# Reading the interface of a minibinder against a flavin reductase-like protein

The binder covers a surface of helices, strands and loops, where aromatic side chains and exposed backbone lie among charged residues. That surface belongs to a flavin reductase-like domain-containing protein from Pantoea cypripedii. Every structure and effect described here comes from computation, not experiment.

Target sequence: MATPGIADTSPDISPQQWRAGMAQFASGVTVITTLDSQGMPTGTTVSAFCSLSLNPMLLLVSLDKRSNTLSSLLTQGVFAVNILSQPQQSVAFQCGSRDKGKFSQIPHTMSRYGLPLIDGCIAHIECKVHQSIEGGDHNIIIGEPLSLVSYPDVSPMIYHQGRFI

Starting sequence of the 65-residue minibinder: SVLDEIKSESEAREYLRDKKLELYDRLLSGVDIDPEEVKEAIALAKKYGISSKDFEEMRKHYENQ

Here is the predicted structure of the unmutated complex.
Amino acid sequence: MATPGIADTSPDISPQQWRAGMAQFASGVTVITTLDSQGMPTGTTVSAFCSLSLNPMLLLVSLDKRSNTLSSLLTQGVFAVNILSQPQQSVAFQCGSRDKGKFSQIPHTMSRYGLPLIDGCIAHIECKVHQSIEGGDHNIIIGEPLSLVSYPDVSPMIYHQGRFI
Amino acid sequence: SVLDEIKSESEAREYLRDKKLELYDRLLSGVDIDPEEVKEAIALAKKYGISSKDFEEMRKHYENQ
């Protein structure tokens, strides 16, 4: 007769403790952009971004299953990672707002891959979707890069402990 | 409503600290923020004489668009 294992243990970590703890990890801020079902630019703010692999070159972003951009991204099969610069707080808030229809008011340039690239960023990385993996209430999107442009003299936006710095 | 449930400045300060972290977490996960939650936090802060500056700055970015 098997004794219940670690899977029967309830976590002692509250959502408040979790958020506070995760906020200790200083991160950059991105906006993920693609086209919606009507071919219009769309994007959403994401901090869950990192390099995944060099051989092959892969990155990942983690999108909440409730995100309006997730379904567009999976349908289009391509997306851009816009790594935000220090003064772009309004962009981060606009792309995290309930009214996503205002993306057209964010200054951007359409790339040769047909993707919106937000003006003033510290980097743009255009990707095709390599894989989508479910992870609880998020999907991990693995991207294979199509292009990479960076602007090393532009200061990054940083999230830490409930504020942009 | 949270305005009726919070009975002290100490409770309000704890709630507002946690709410700010929650709103940023949702923002950075690409989940829509309801601007009414920001307005409610401002009202609670003002009710107890707590600074609402962080929430008013957040509201500014939503209402100016």

Each trial mutates the binder and is compared with the parent, the best design up to that point.

## The binder's first and third helices

What does Y24F do to Tyr24, which rests against the target's Phe93, Tyr159, Gly162, Arg163 and Phe164? The prediction is essentially unchanged, and the parent stays. Phe24 keeps the same neighbours, suggesting that the hydroxyl adds little.

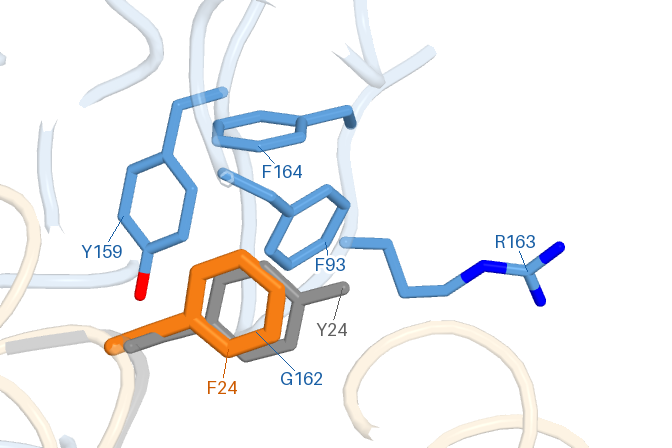
Y24F (old side chain gray, new one orange) is shown with the target's Phe93, Tyr159, Gly162, Arg163 and Phe164 in blue. Only one of the repeated predictions is pictured each time, with dashes for its possible hydrogen bonds; the discussion ignores those that don't recur across predictions.

How does R26D fare, given that Arg26 has no lasting contact with the target? It comes out ahead in the prediction and becomes the parent. Asp26 has no lasting contact either, though the binder's Lys20 now meets the target's Gly162. The contacts leave the gain largely unexplained, but a negative charge may be more welcome near the target's Arg66.

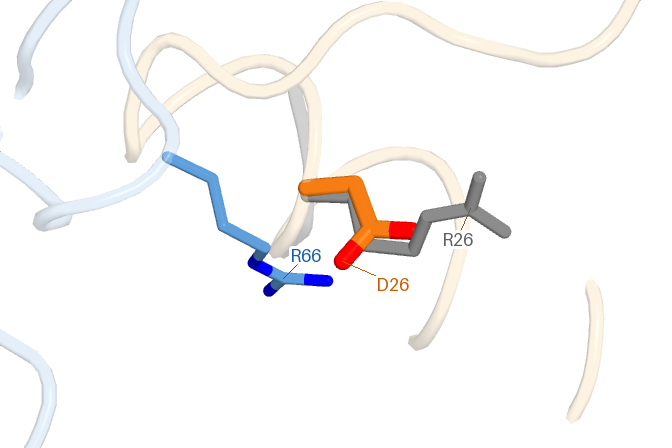
R26D is shown beside the target's Arg66.

What about K53E, which reverses a charge in the third helix at a position with no regular target contact? Predicted affinity holds level, and the parent is kept. Glu53 also stays clear of the target, probably too far away for its charge to matter.

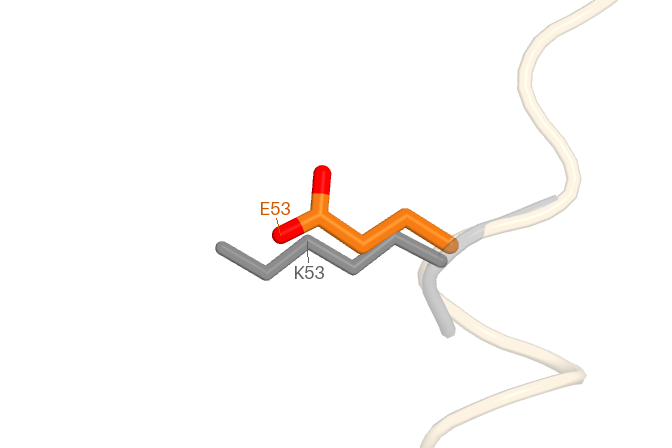
K53E is shown with no target residue close enough to draw.

## The end of the first helix and the loop beyond

What follows when D32N neutralizes Asp32, a loop residue lying against the target's Ser97 and Arg98? The modelled interface is about as good as before, so the parent remains. Asn32 retains both contacts while salt bridges shift elsewhere, which suggests that the charge is dispensable in this parent.

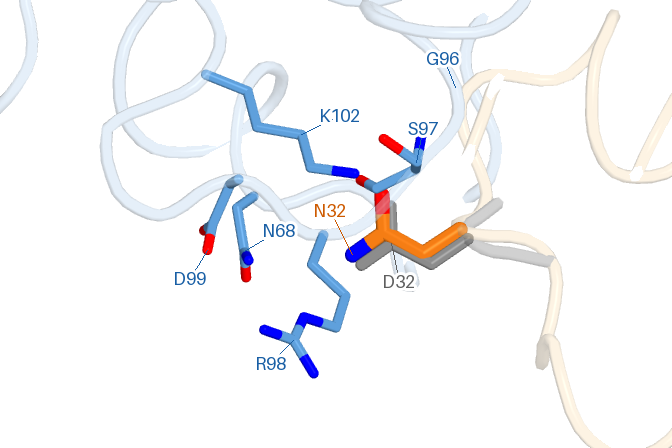
D32N is shown with the target's Asn68, Gly96, Ser97, Arg98, Asp99 and Lys102.

How does L27M affect the contact between Leu27 and the target's Thr45, Phe93, Gly96 and Phe164? It ties with the parent in the prediction and is not adopted. Met27 keeps all but Gly96, so a flexible hydrophobic chain of similar size seems an adequate substitute.

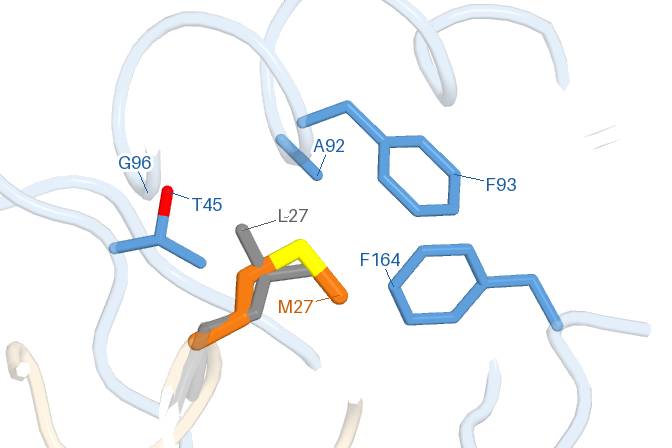
L27M is shown with the target's Thr45, Ala92, Phe93, Gly96 and Phe164.

And L27W, which puts a large ring system in the same spot? This mutation is predicted to impair binding and is dropped. Trp27 hydrogen-bonds to the backbone of the target's Ala92 but leaves Thr45 and Gly96, and the binder's Met58 loses the target's Phe93. The ring is probably too bulky to fit without disturbing its neighbours.

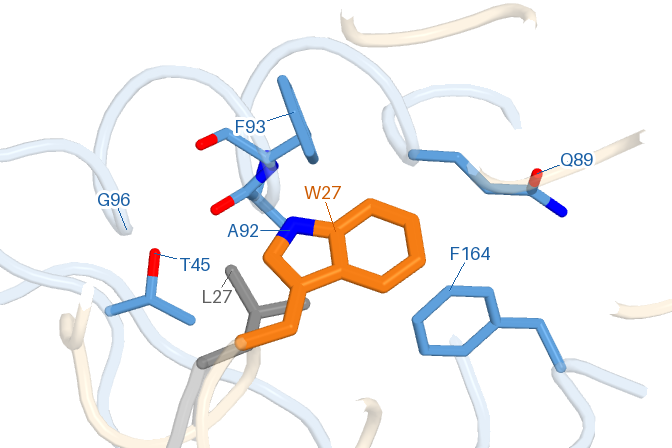
L27W is shown with the target's Thr45, Gln89, Ala92, Phe93, Gly96 and Phe164.

## Along the first helix

What happens when Y24R replaces the tyrosine lying against the target's Phe93, Tyr159 and Phe164? The design comes out far behind in the prediction and is discarded. No reliable bound arrangement emerges, so there are no new contacts to read. A long, positive side chain may be ill suited to this aromatic patch bordered by the target's Arg163.

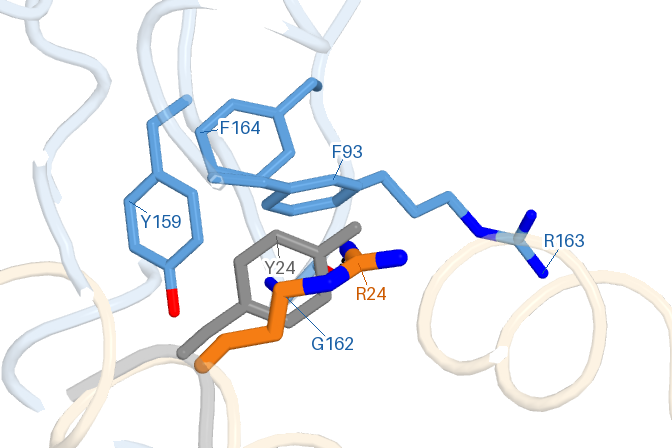
Y24R is shown with the target's Phe93, Tyr159, Gly162, Arg163 and Phe164.

Does D18N alter anything where Asp18 touches the target's Gln16? Predicted binding hardly moves, and the parent stands. Asn18 makes the same contact, which apparently needs no charge.

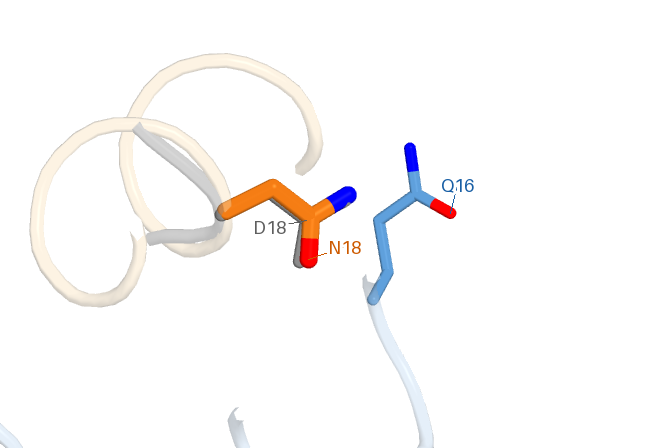
D18N is shown beside the target's Gln16.

What does L28V do by shortening Leu28, which nestles among the target's Val29, Ser47, Tyr159 and Phe164 and forms a backbone hydrogen bond with Ser47? The prediction stays level, as does the choice of parent. Val28 loses the target's Val29, but the surviving aromatic contacts and backbone bond seem sufficient.

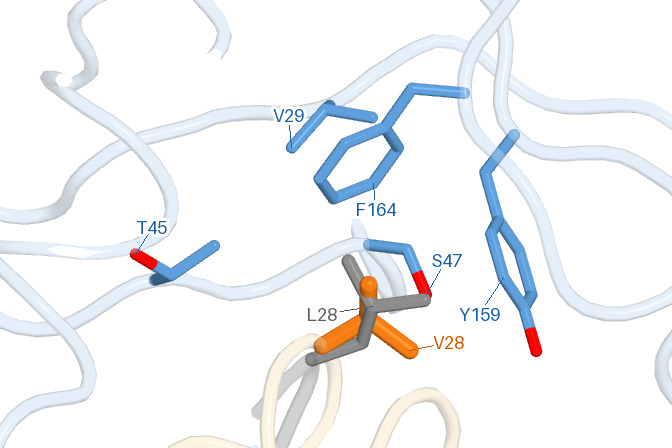
L28V is shown with the target's Val29, Thr45, Ser47, Tyr159 and Phe164.

What is the effect of S29P, where Ser29 only grazes the target's Thr45, Asp64 and His138? Predicted affinity falls steeply, and the mutation is left behind. The complex can no longer be modelled with confidence. Proline lacks an amide hydrogen and restricts the backbone, so it may distort the helix end, where the binder's Leu28 and Gly30 bond to the target's main chain.

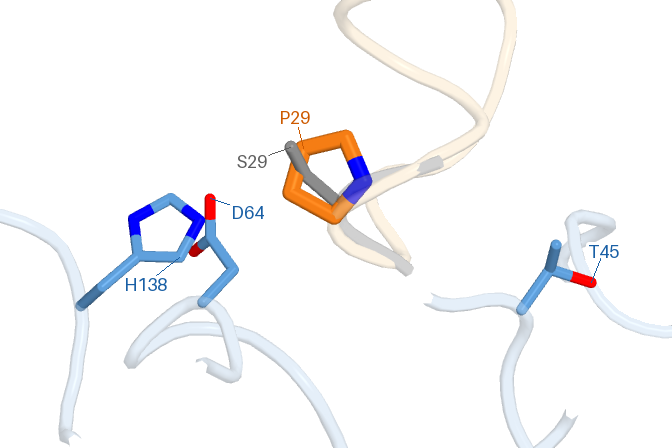
S29P is shown with the target's Thr45, Asp64 and His138.

How does L21Y turn out, when Leu21 touches only the target's Ala20? The modelled interface improves, and this design, still carrying R26D, becomes the parent. Tyr21 spans the target's Arg19, Ala20, Ala23, Gln161 and Gly162, probably covering surface that leucine cannot reach. The binder's Asp26 also gains a salt bridge to the target's Arg66, and its Ser29 hydrogen-bonds to the target's Asp64 and His138.

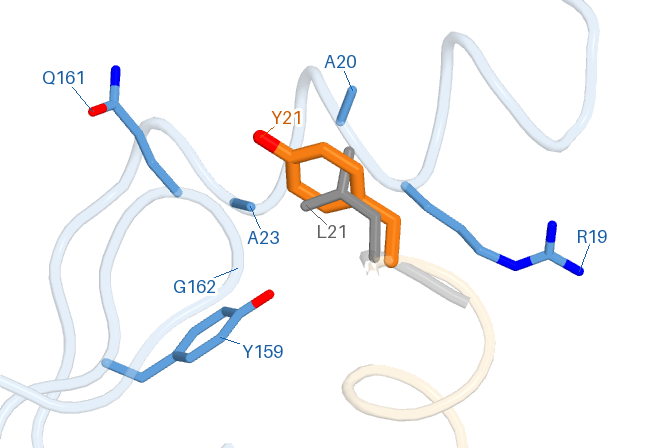
L21Y is shown with the target's Arg19, Ala20, Ala23, Tyr159, Gln161 and Gly162.

What does L28M bring to the site that Leu28 fills among the target's Val29, Ser47, Tyr159 and Phe164? There is no clear change in predicted affinity, and the parent is retained. Met28 preserves those contacts and the backbone bond. Taken with valine, this suggests some latitude in hydrophobic shape here.

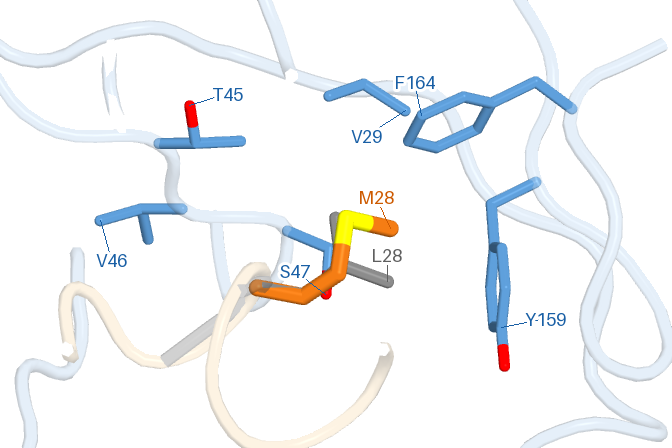
L28M is shown with the target's Val29, Thr45, Val46, Ser47, Tyr159 and Phe164.

What comes of E22R, a charge reversal where Glu22 lies against the target's Arg19? The modelled interface deteriorates, so glutamate stays. Arg22 still touches Arg19, bringing like charges together, and the binder's Asp25 loses its salt bridge to that residue. Repulsion is the likelier cause, since the same bridge disappears in D32N and L28M without a predicted cost.

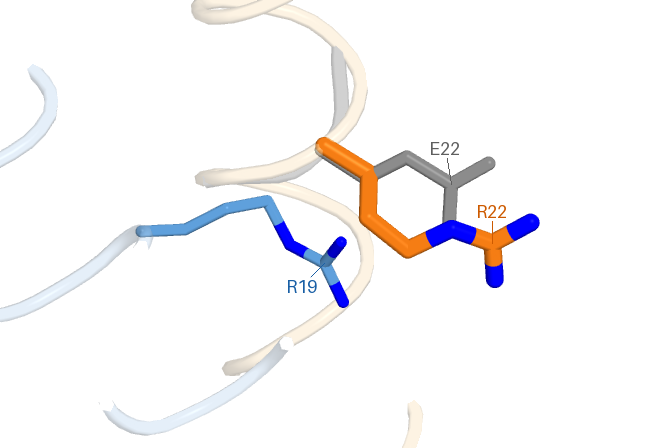
E22R is shown beside the target's Arg19.

What if Y24D puts a short acid in place of the ring that contacts the target's Phe93, Tyr159, Gly162, Arg163 and Phe164? It is predicted to improve binding and joins R26D and L21Y in the new parent. Asp24 keeps only Tyr159, now with a hydrogen bond. The binder's Lys20 and Asp32 also gain hydrogen bonds, to the target's Gly162 backbone and Asn68 respectively. These polar contacts may outweigh the lost packing, and an advantage for negative charge would fit arginine's poor showing here.

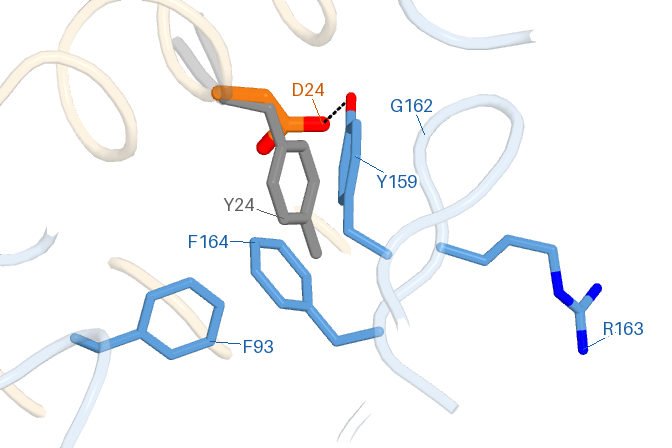
Y24D is shown with the target's Phe93, Tyr159, Gly162, Arg163 and Phe164.

How much does R17Y matter, when Arg17 merely brushes the target's Ala20? The design falls far behind in the prediction, and the parent is kept. Tyr17 makes equally faint contact, so its local surroundings do not explain the drop. Farther off, the binder's Pro35, His61 and Tyr62 lose interactions with the target's Arg98, Gln94 and Phe93 respectively, perhaps because the whole binder shifts.

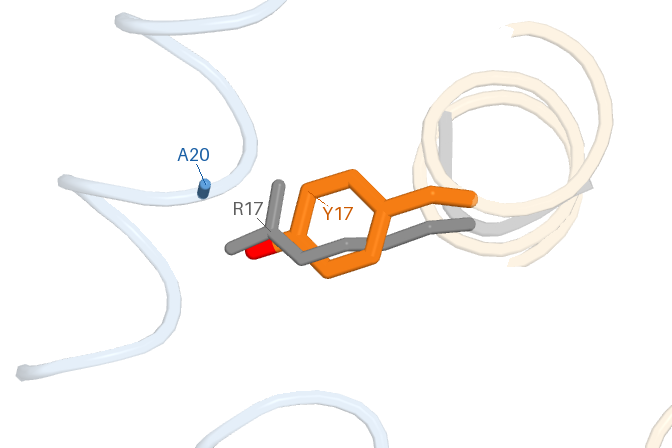
R17Y is shown beside the target's Ala20.

## The binder's loop against the target's loop

What does D32Y do now that Asp32 lies along the target's Gly96, Ser97 and Arg98, hydrogen-bonds to Asn68 and forms a salt bridge with Lys100? Predicted affinity falls, and aspartate is retained. Tyr32 keeps the packing but loses both polar interactions. Since asparagine is tolerated in an earlier parent, the site may prefer a small polar side chain without strictly needing a charge.

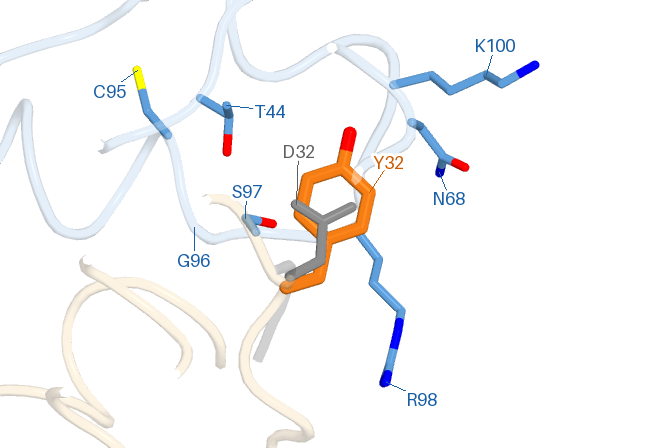
D32Y is shown with the target's Thr44, Asn68, Cys95, Gly96, Ser97, Arg98 and Lys100.

## What the target asks of a binder

The best design carries L21Y+Y24D+R26D. It comes out far ahead of the start in the prediction, and its interface is modelled with confidence.

Its sequence: SVLDEIKSESEAREYLRDKKYELDDDLLSGVDIDPEEVKEAIALAKKYGISSKDFEEMRKHYENQ

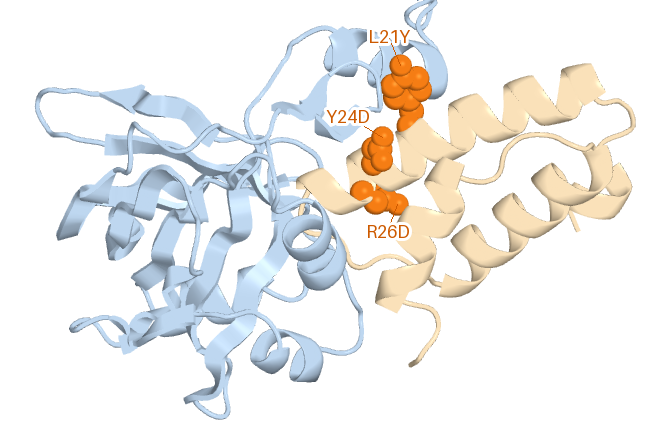
The final complex shows the target in pale blue, the binder in pale orange and the side chains that differ from the start as orange spheres.

The predictions favor moderately sized hydrophobic side chains at binder positions 27 and 28, facing the target's Phe93, Tyr159 and Phe164. They favor tyrosine over leucine at binder position 21, reaching from the target's Ala20 to Gly162, and aspartate at 24, bonded to the target's Tyr159. The binder's Met58, His61 and Tyr62 also cover Phe93, though no trial varies them.

Around these contacts, the models favor acidic binder residues facing basic target residues: Glu22 and Asp25 near Arg19, Asp26 near Arg66, and Asp34 near Arg98. A small polar residue suits binder position 32. The binder's backbone from 28 to 30 needs to remain free to bond with the target's Ser47, Asp64 and Thr45.

In the binder, the predictions argue against arginine at 22, 24 or 26, tryptophan at 27, proline at 29, and tyrosine at 17 or 32. Positions 17 and 29 show that even a residue with faint target contact can matter greatly to predicted binding.